Reading a nanobody interface with a signal peptidase

The site on this S26 family signal peptidase, from the Terrabacteria group, poses a mixed chemical problem: exposed strand backbone and hydrophobic side chains lie among acids and arginines. A binder has to cover the nonpolar parts while leaving the polar groups with partners or water.

Target sequence: MTDRIENVLASEGLFVNTTAGVSMWPMLRDRRDVIVIRPLRDGERLKIGDVPLYRDGDRYVLHRVVGVHDGWYAIRGDNCLPTERVPNDRILGVLCEFHRGARRVNVESRGYRMYWRFWLAVWPVRKLWKLVHGGLLGLRP

Starting nanobody: QVQLQESGGGLVQAGGSLRLSCAASGSIFSTNPVGWYRQAPGKQREFVAISPPESTYYAGSVKGRFTISRDNAKNTVYLQMNSLEPEDTAVYYCNVLREDEIYWGQGTQVTVSA

All structures and binding outcomes here are computational estimates, and none has been measured. Numbering runs sequentially along each chain, without an antibody scheme. Each mutant is compared with the parent, the best design up to that point.

1. What does Asp100Glu do in CDR3, where the aspartate lies against the target's Tyr60? The predicted effect is negative, and the parent stays. The mutant cannot be placed reliably on the target. Since the charge is unchanged, the extra length may be the difficulty.

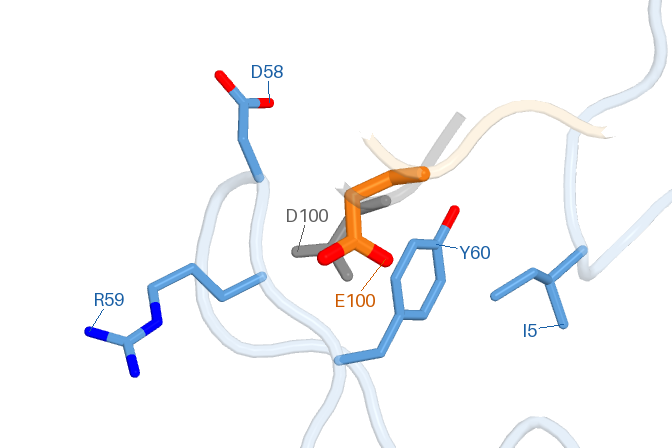
Asp100Glu beside the target's Asp58, Arg59 and Tyr60, with the old side chain gray, the new one orange and target residues blue. These views use one predicted model apiece and draw its polar contacts as dashes; the text counts only contacts that most of the models share.

2. Tyr57 in CDR2 touches the target's Val34 and His99 and hydrogen bonds to its Glu97, so how does Tyr57Leu fare? It is predicted to be helpful and becomes the parent. Leucine gives up the hydrogen bond but keeps the packing, while the binder's Glu54 gains a salt bridge to target Arg32. A compact nonpolar side chain may let the loop settle better.

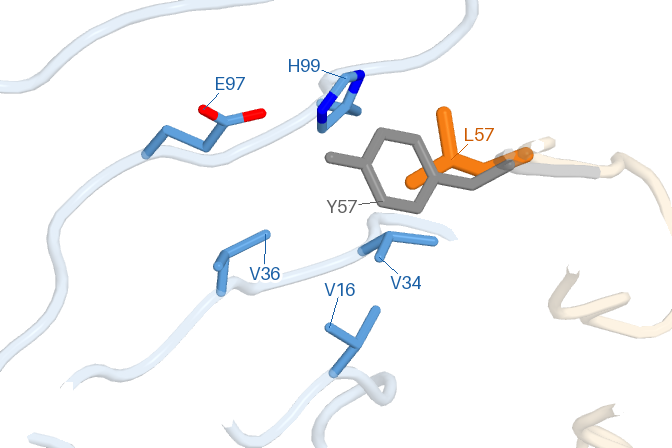
Tyr57Leu with the target's Val34, Glu97 and His99.

3. What follows from Ser55Thr/Tyr58Phe in CDR2, where the serine grazes the target's Arg32 and the tyrosine has no lasting contact? The predicted effect is positive, and both edits are kept. Thr55 still only grazes Arg32, Phe58 finds no partner, and the binder's Tyr37 loses a hydrogen bond to the backbone of target Val16. These contacts do not explain the gain.

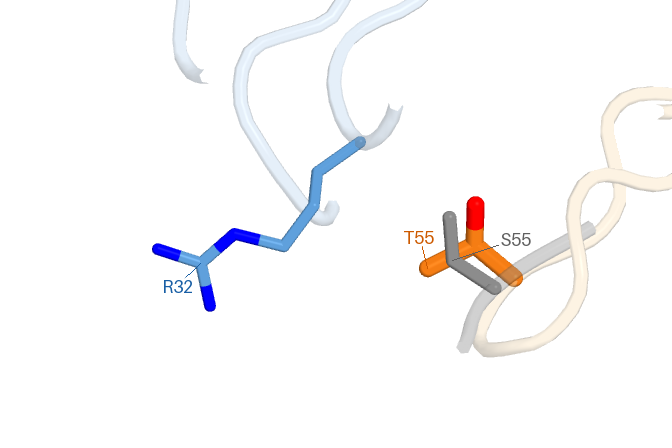
Ser55Thr near the target's Arg32.

4. How does Glu54Asn/Leu57Thr fare, given that Glu54 now skims the target's Arg32 and Leu57 rests on its Val34 and His99? The pair is predicted to be very harmful and is dropped. No dependable bound arrangement emerges. Losing a charge near arginine, losing nonpolar surface, or both could be responsible.

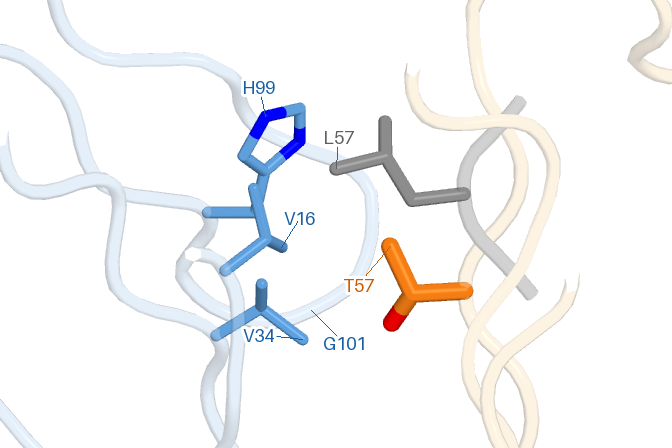
Leu57Thr with the target's Val16, Val34 and His99.

5. Does Pro33Ala matter, when this CDR1 proline only brushes the target's Asn17 and Thr18? The predicted effect is positive, making this the new parent. Alanine touches the same residues just as lightly. Elsewhere, the binder's Trp104 gains a hydrogen bond to target Asp3 but loses packing with Met1, and Leu57 loses contact with target Val34. Removing the ring may relax the loop, though the contacts give no clear cause.

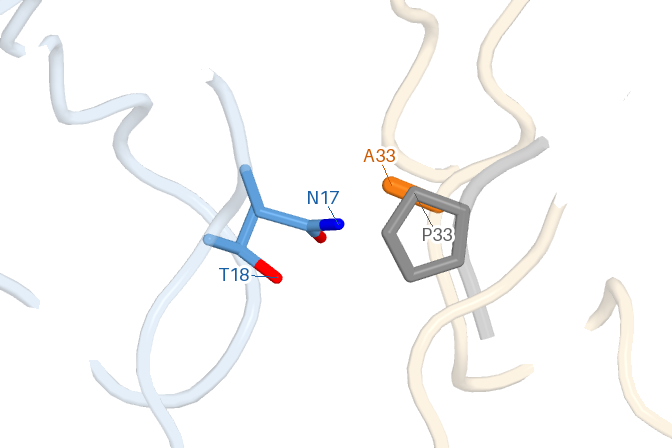
Pro33Ala near the target's Asn17 and Thr18.

6. What about Asn32Tyr/Pro52Ala, replacing a CDR1 asparagine with no steady contact and a CDR2 proline that sits on the target's Thr18 and Val34? The pair is predicted to be harmless but no advance, so the parent stays. Both new residues touch the target lightly. The binder's Thr31 and Glu54 gain contacts with target arginines, while its Gln44 loses packing with Ser11 and Glu12. Gains and losses may cancel.

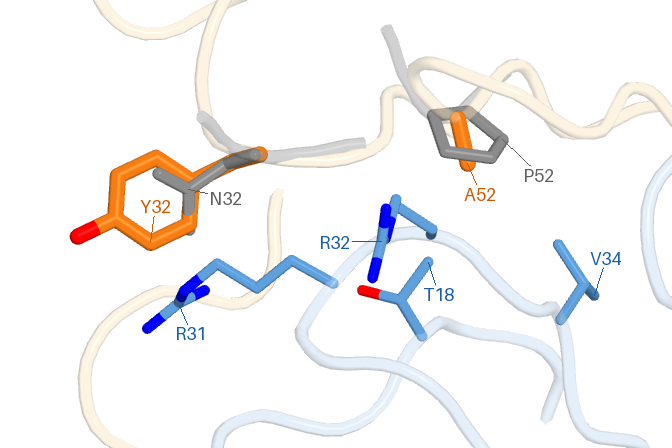
Asn32Tyr/Pro52Ala with the target's Thr18, Arg31, Arg32 and Val34.

7. How does Asn32Tyr/Glu54Asp compare, with the asparagine unengaged and the glutamate just reaching the target's Arg32? The predicted effect is neutral, and neither edit is kept. Tyr32 and the binder's Thr31 now lie against target Arg31, while Asp54 skims Arg32. Contact at this probably water-exposed edge seems to add little.

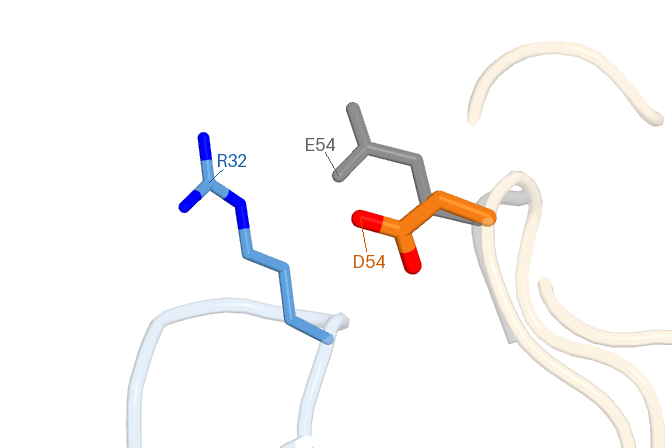
Glu54Asp near the target's Arg32.

8. Ile102 in CDR3 pairs its backbone with the target's Asp3 and nestles against Asp3, Ile5, Val8 and Phe15, so what does Ile102Tyr do? The predicted effect is strongly negative, and isoleucine stays. Tyrosine keeps those contacts, but the binder's Trp104 loses its hydrogen bond to Asp3, and Gln44 its packing with target Ser11 and Glu12. The larger, more polar ring probably fits this hydrophobic patch poorly and shifts the binder.

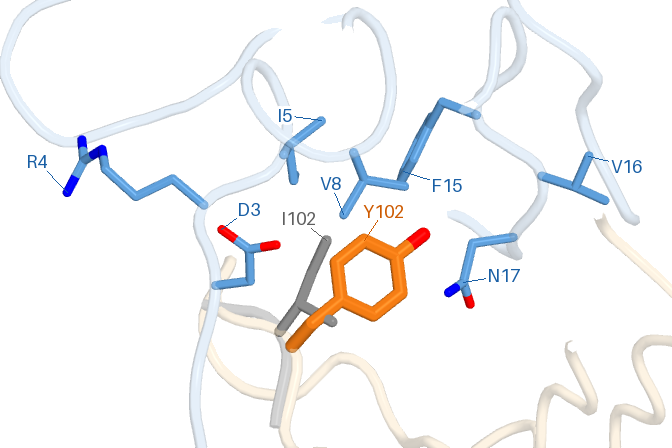
Ile102Tyr among the target's Asp3, Ile5, Val8 and Phe15.

9. What results from Pro52Ala/Glu54Asp, where the proline covers the target's Thr18 and Val34 and the glutamate grazes its Arg32? Predicted binding is about unchanged, and the parent stands. Asp54 forms salt bridges with target Arg29 and Arg32, and the binder's Thr55 gains contacts, but Ala52 touches only lightly and Gln44 loses its packing. The salt bridges may merely offset those losses.

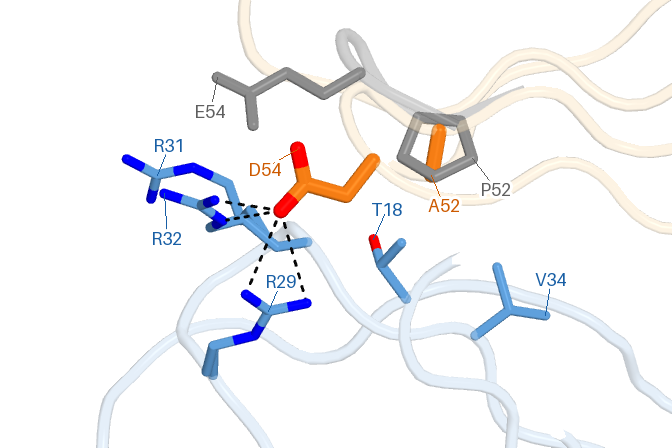
Pro52Ala/Glu54Asp with the target's Thr18, Arg29, Arg32 and Val34.

10. What does Asn32Tyr/Glu101Tyr bring, when Asn32 has no steady partner and Glu101 in CDR3 brushes the target's Thr2, Asp3 and Arg4? It is predicted to be helpful, and both edits carry forward. Tyr101 lies against Thr2 and Arg4, and the binder's Asp100 gains a backbone hydrogen bond to Arg4 and packing with target Arg59. Tyr32 grazes target Arg31, which Thr31 also contacts. The earlier neutral pairs containing Asn32Tyr point toward position 101, but neither edit is tested alone.

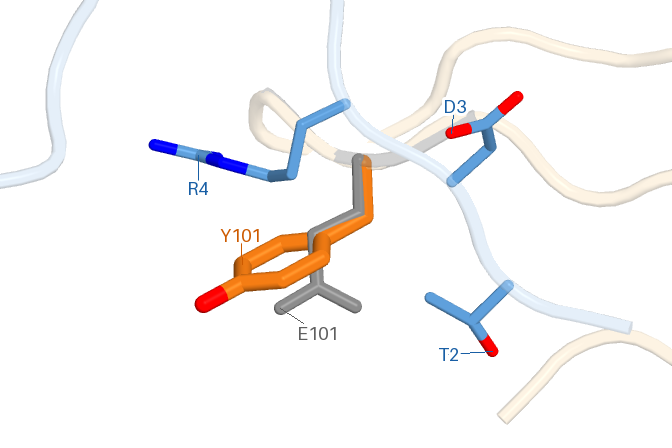
Glu101Tyr along the target's Thr2, Asp3 and Arg4.

11. With Asp100 bonded through its backbone to the target's Arg4 and resting on Arg59 and Tyr60, how does Asp100Gly fare? The predicted effect is negative, so aspartate remains. Glycine makes only glancing contacts and loses the hydrogen bond. It probably leaves the loop looser, as well as removing an acid near arginines.

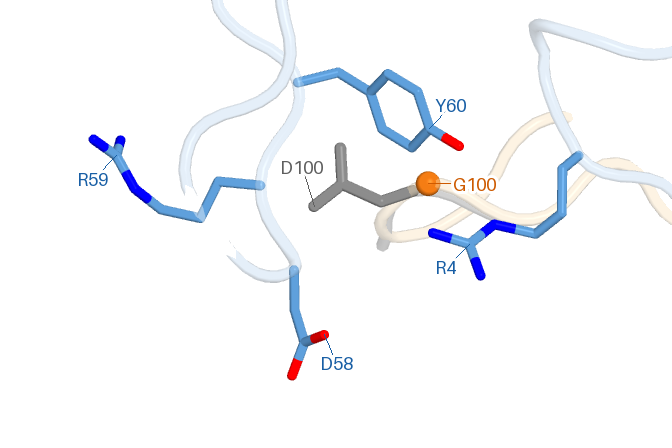
Asp100Gly with the target's Arg4, Arg59 and Tyr60.

12. Does Leu57Ile change anything where leucine meets the target's Val34 and His99? The edit is predicted to be harmless, with no gain, and leucine stays. Isoleucine makes the same contacts, suggesting that nonpolar bulk of this size matters more than its branching.

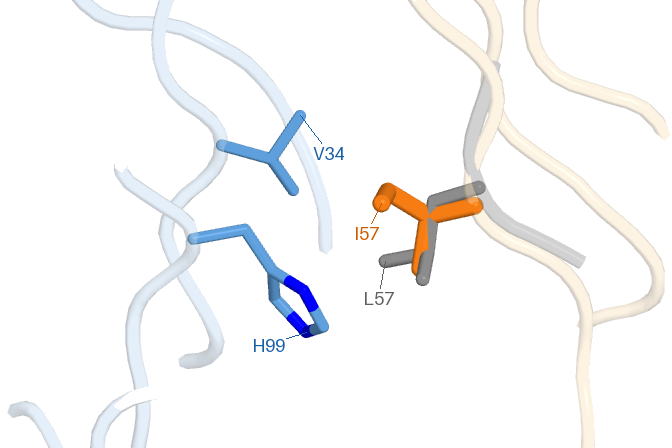
Leu57Ile against the target's Val34 and His99.

13. What does Tyr103Leu do in CDR3, where the ring lies on the target's Thr2? It is predicted to be very harmful and is discarded. Leucine only skims target Met1 and Thr2, while the binder's Asp100 loses its bond to Arg4 and Gln44 loses its packing. The flat ring likely helps hold CDR3 along the target's first strand.

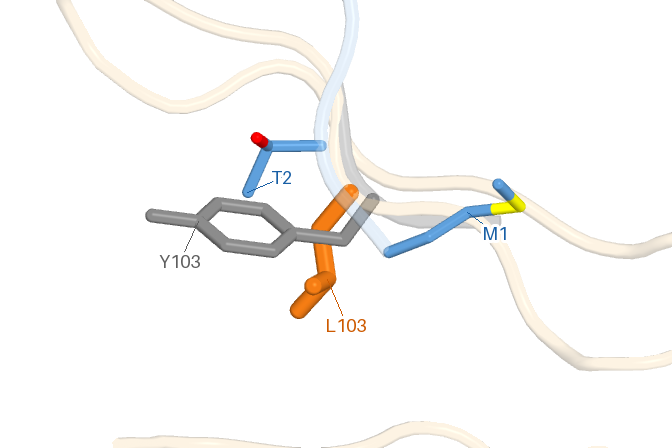
Tyr103Leu beside the target's Met1 and Thr2.

14. Ile50 in CDR2 sits against the target's Val16, Asn17 and Val34, so what comes of Ile50Phe? The predicted effect is strongly negative, leaving the parent in place. Phenylalanine keeps those neighbours and adds target Thr18, yet the binder's Trp104 loses its hydrogen bond and packing with target Asp3. The ring may be too bulky, disturbing the fit farther away.

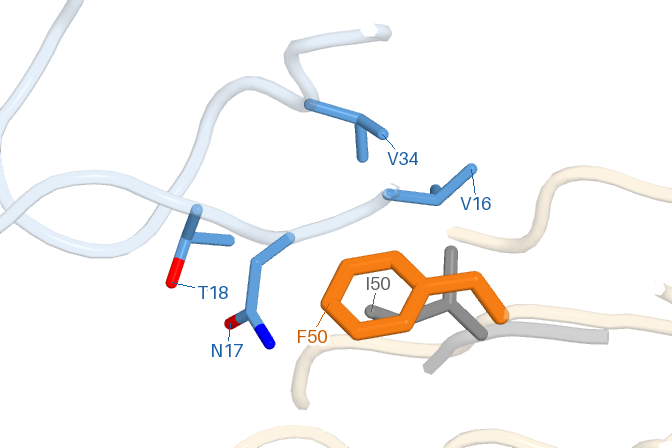
Ile50Phe with the target's Val16, Asn17, Thr18 and Val34.

15. How does Pro52Ala/Asp100Lys fare, with the proline on the target's Thr18, Arg32 and Val34, and the aspartate engaging its Arg4, Arg59 and Tyr60? The pair is predicted to be very harmful and is not kept. Lys100 forms a salt bridge with target Asp58 but brings positive charge close to Arg4 and loses the backbone bond. Ala52 touches lightly, and the binder's Glu54 gains salt bridges. Since Pro52Ala appears in neutral pairs earlier, lysine is the likelier cause, though it is not isolated.

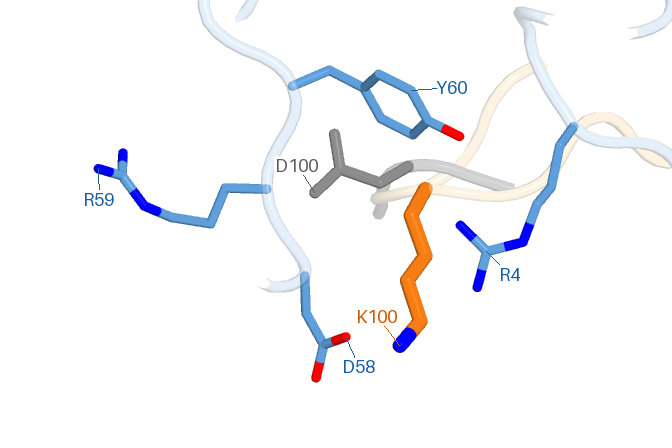
Asp100Lys among the target's Arg4, Asp58, Arg59 and Tyr60.

16. What does Leu97Tyr do in CDR3, where leucine touches the target's Asn17? The predicted effect is neutral, and the parent is retained. Tyrosine keeps Asn17 and also reaches target Ile5 and Phe15. There seems to be room for a ring, but the added contact brings no evident reward.

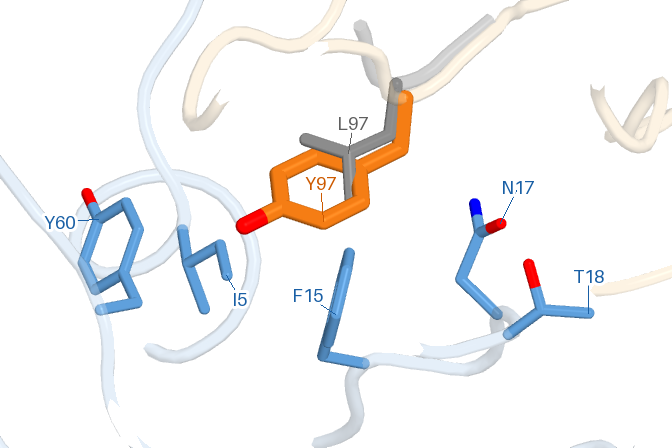
Leu97Tyr with the target's Ile5, Phe15 and Asn17.

The best design overall is mutant 10, carrying Asn32Tyr/Pro33Ala/Ser55Thr/Tyr57Leu/Tyr58Phe/Glu101Tyr. It is predicted to bind far better than the start, with a confidently modelled interface.

Final sequence: QVQLQESGGGLVQAGGSLRLSCAASGSIFSTYAVGWYRQAPGKQREFVAISPPETTLFAGSVKGRFTISRDNAKNTVYLQMNSLEPEDTAVYYCNVLREDYIYWGQGTQVTVSA

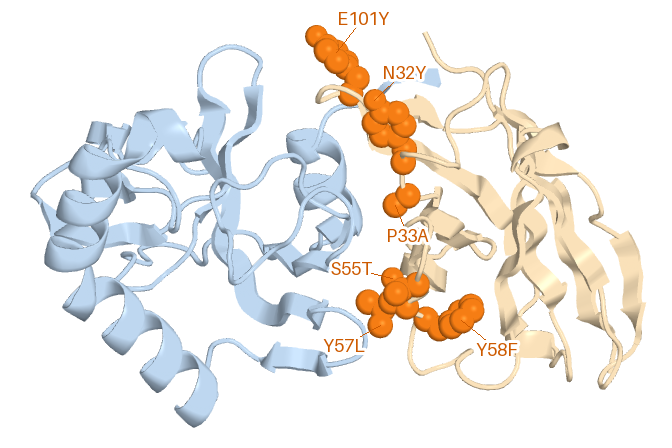
The final complex, with the target pale blue, the binder pale orange and side chains that differ from the start as orange spheres.

The predictions favor a CDR3 laid along the target's first residues, with backbone hydrogen bonds from Asp100, Ile102 and the adjoining framework Trp104. They favor a short acid at binder position 100, isoleucine at 102 against target Ile5 and Val8, and tyrosine at 103, and probably 101, against target Thr2. Around the target's Val16, Val34 and His99, they favor medium aliphatic side chains: isoleucine at binder position 50 and leucine or isoleucine at 57. Framework Tyr37, Gln44, Arg45 and Phe47, never edited, also contact the target at Ser11, Glu12 or Val16.

The predictions disfavor the larger rings tried at 50 and 102, leucine at 103, and glutamate, glycine or probably lysine at 100, as well as the Glu54Asn/Leu57Thr pair. Extra contacts with the target's Arg29, Arg31 and Arg32 give no clear predicted benefit, so preserving the close fit appears to matter more than adding contacts.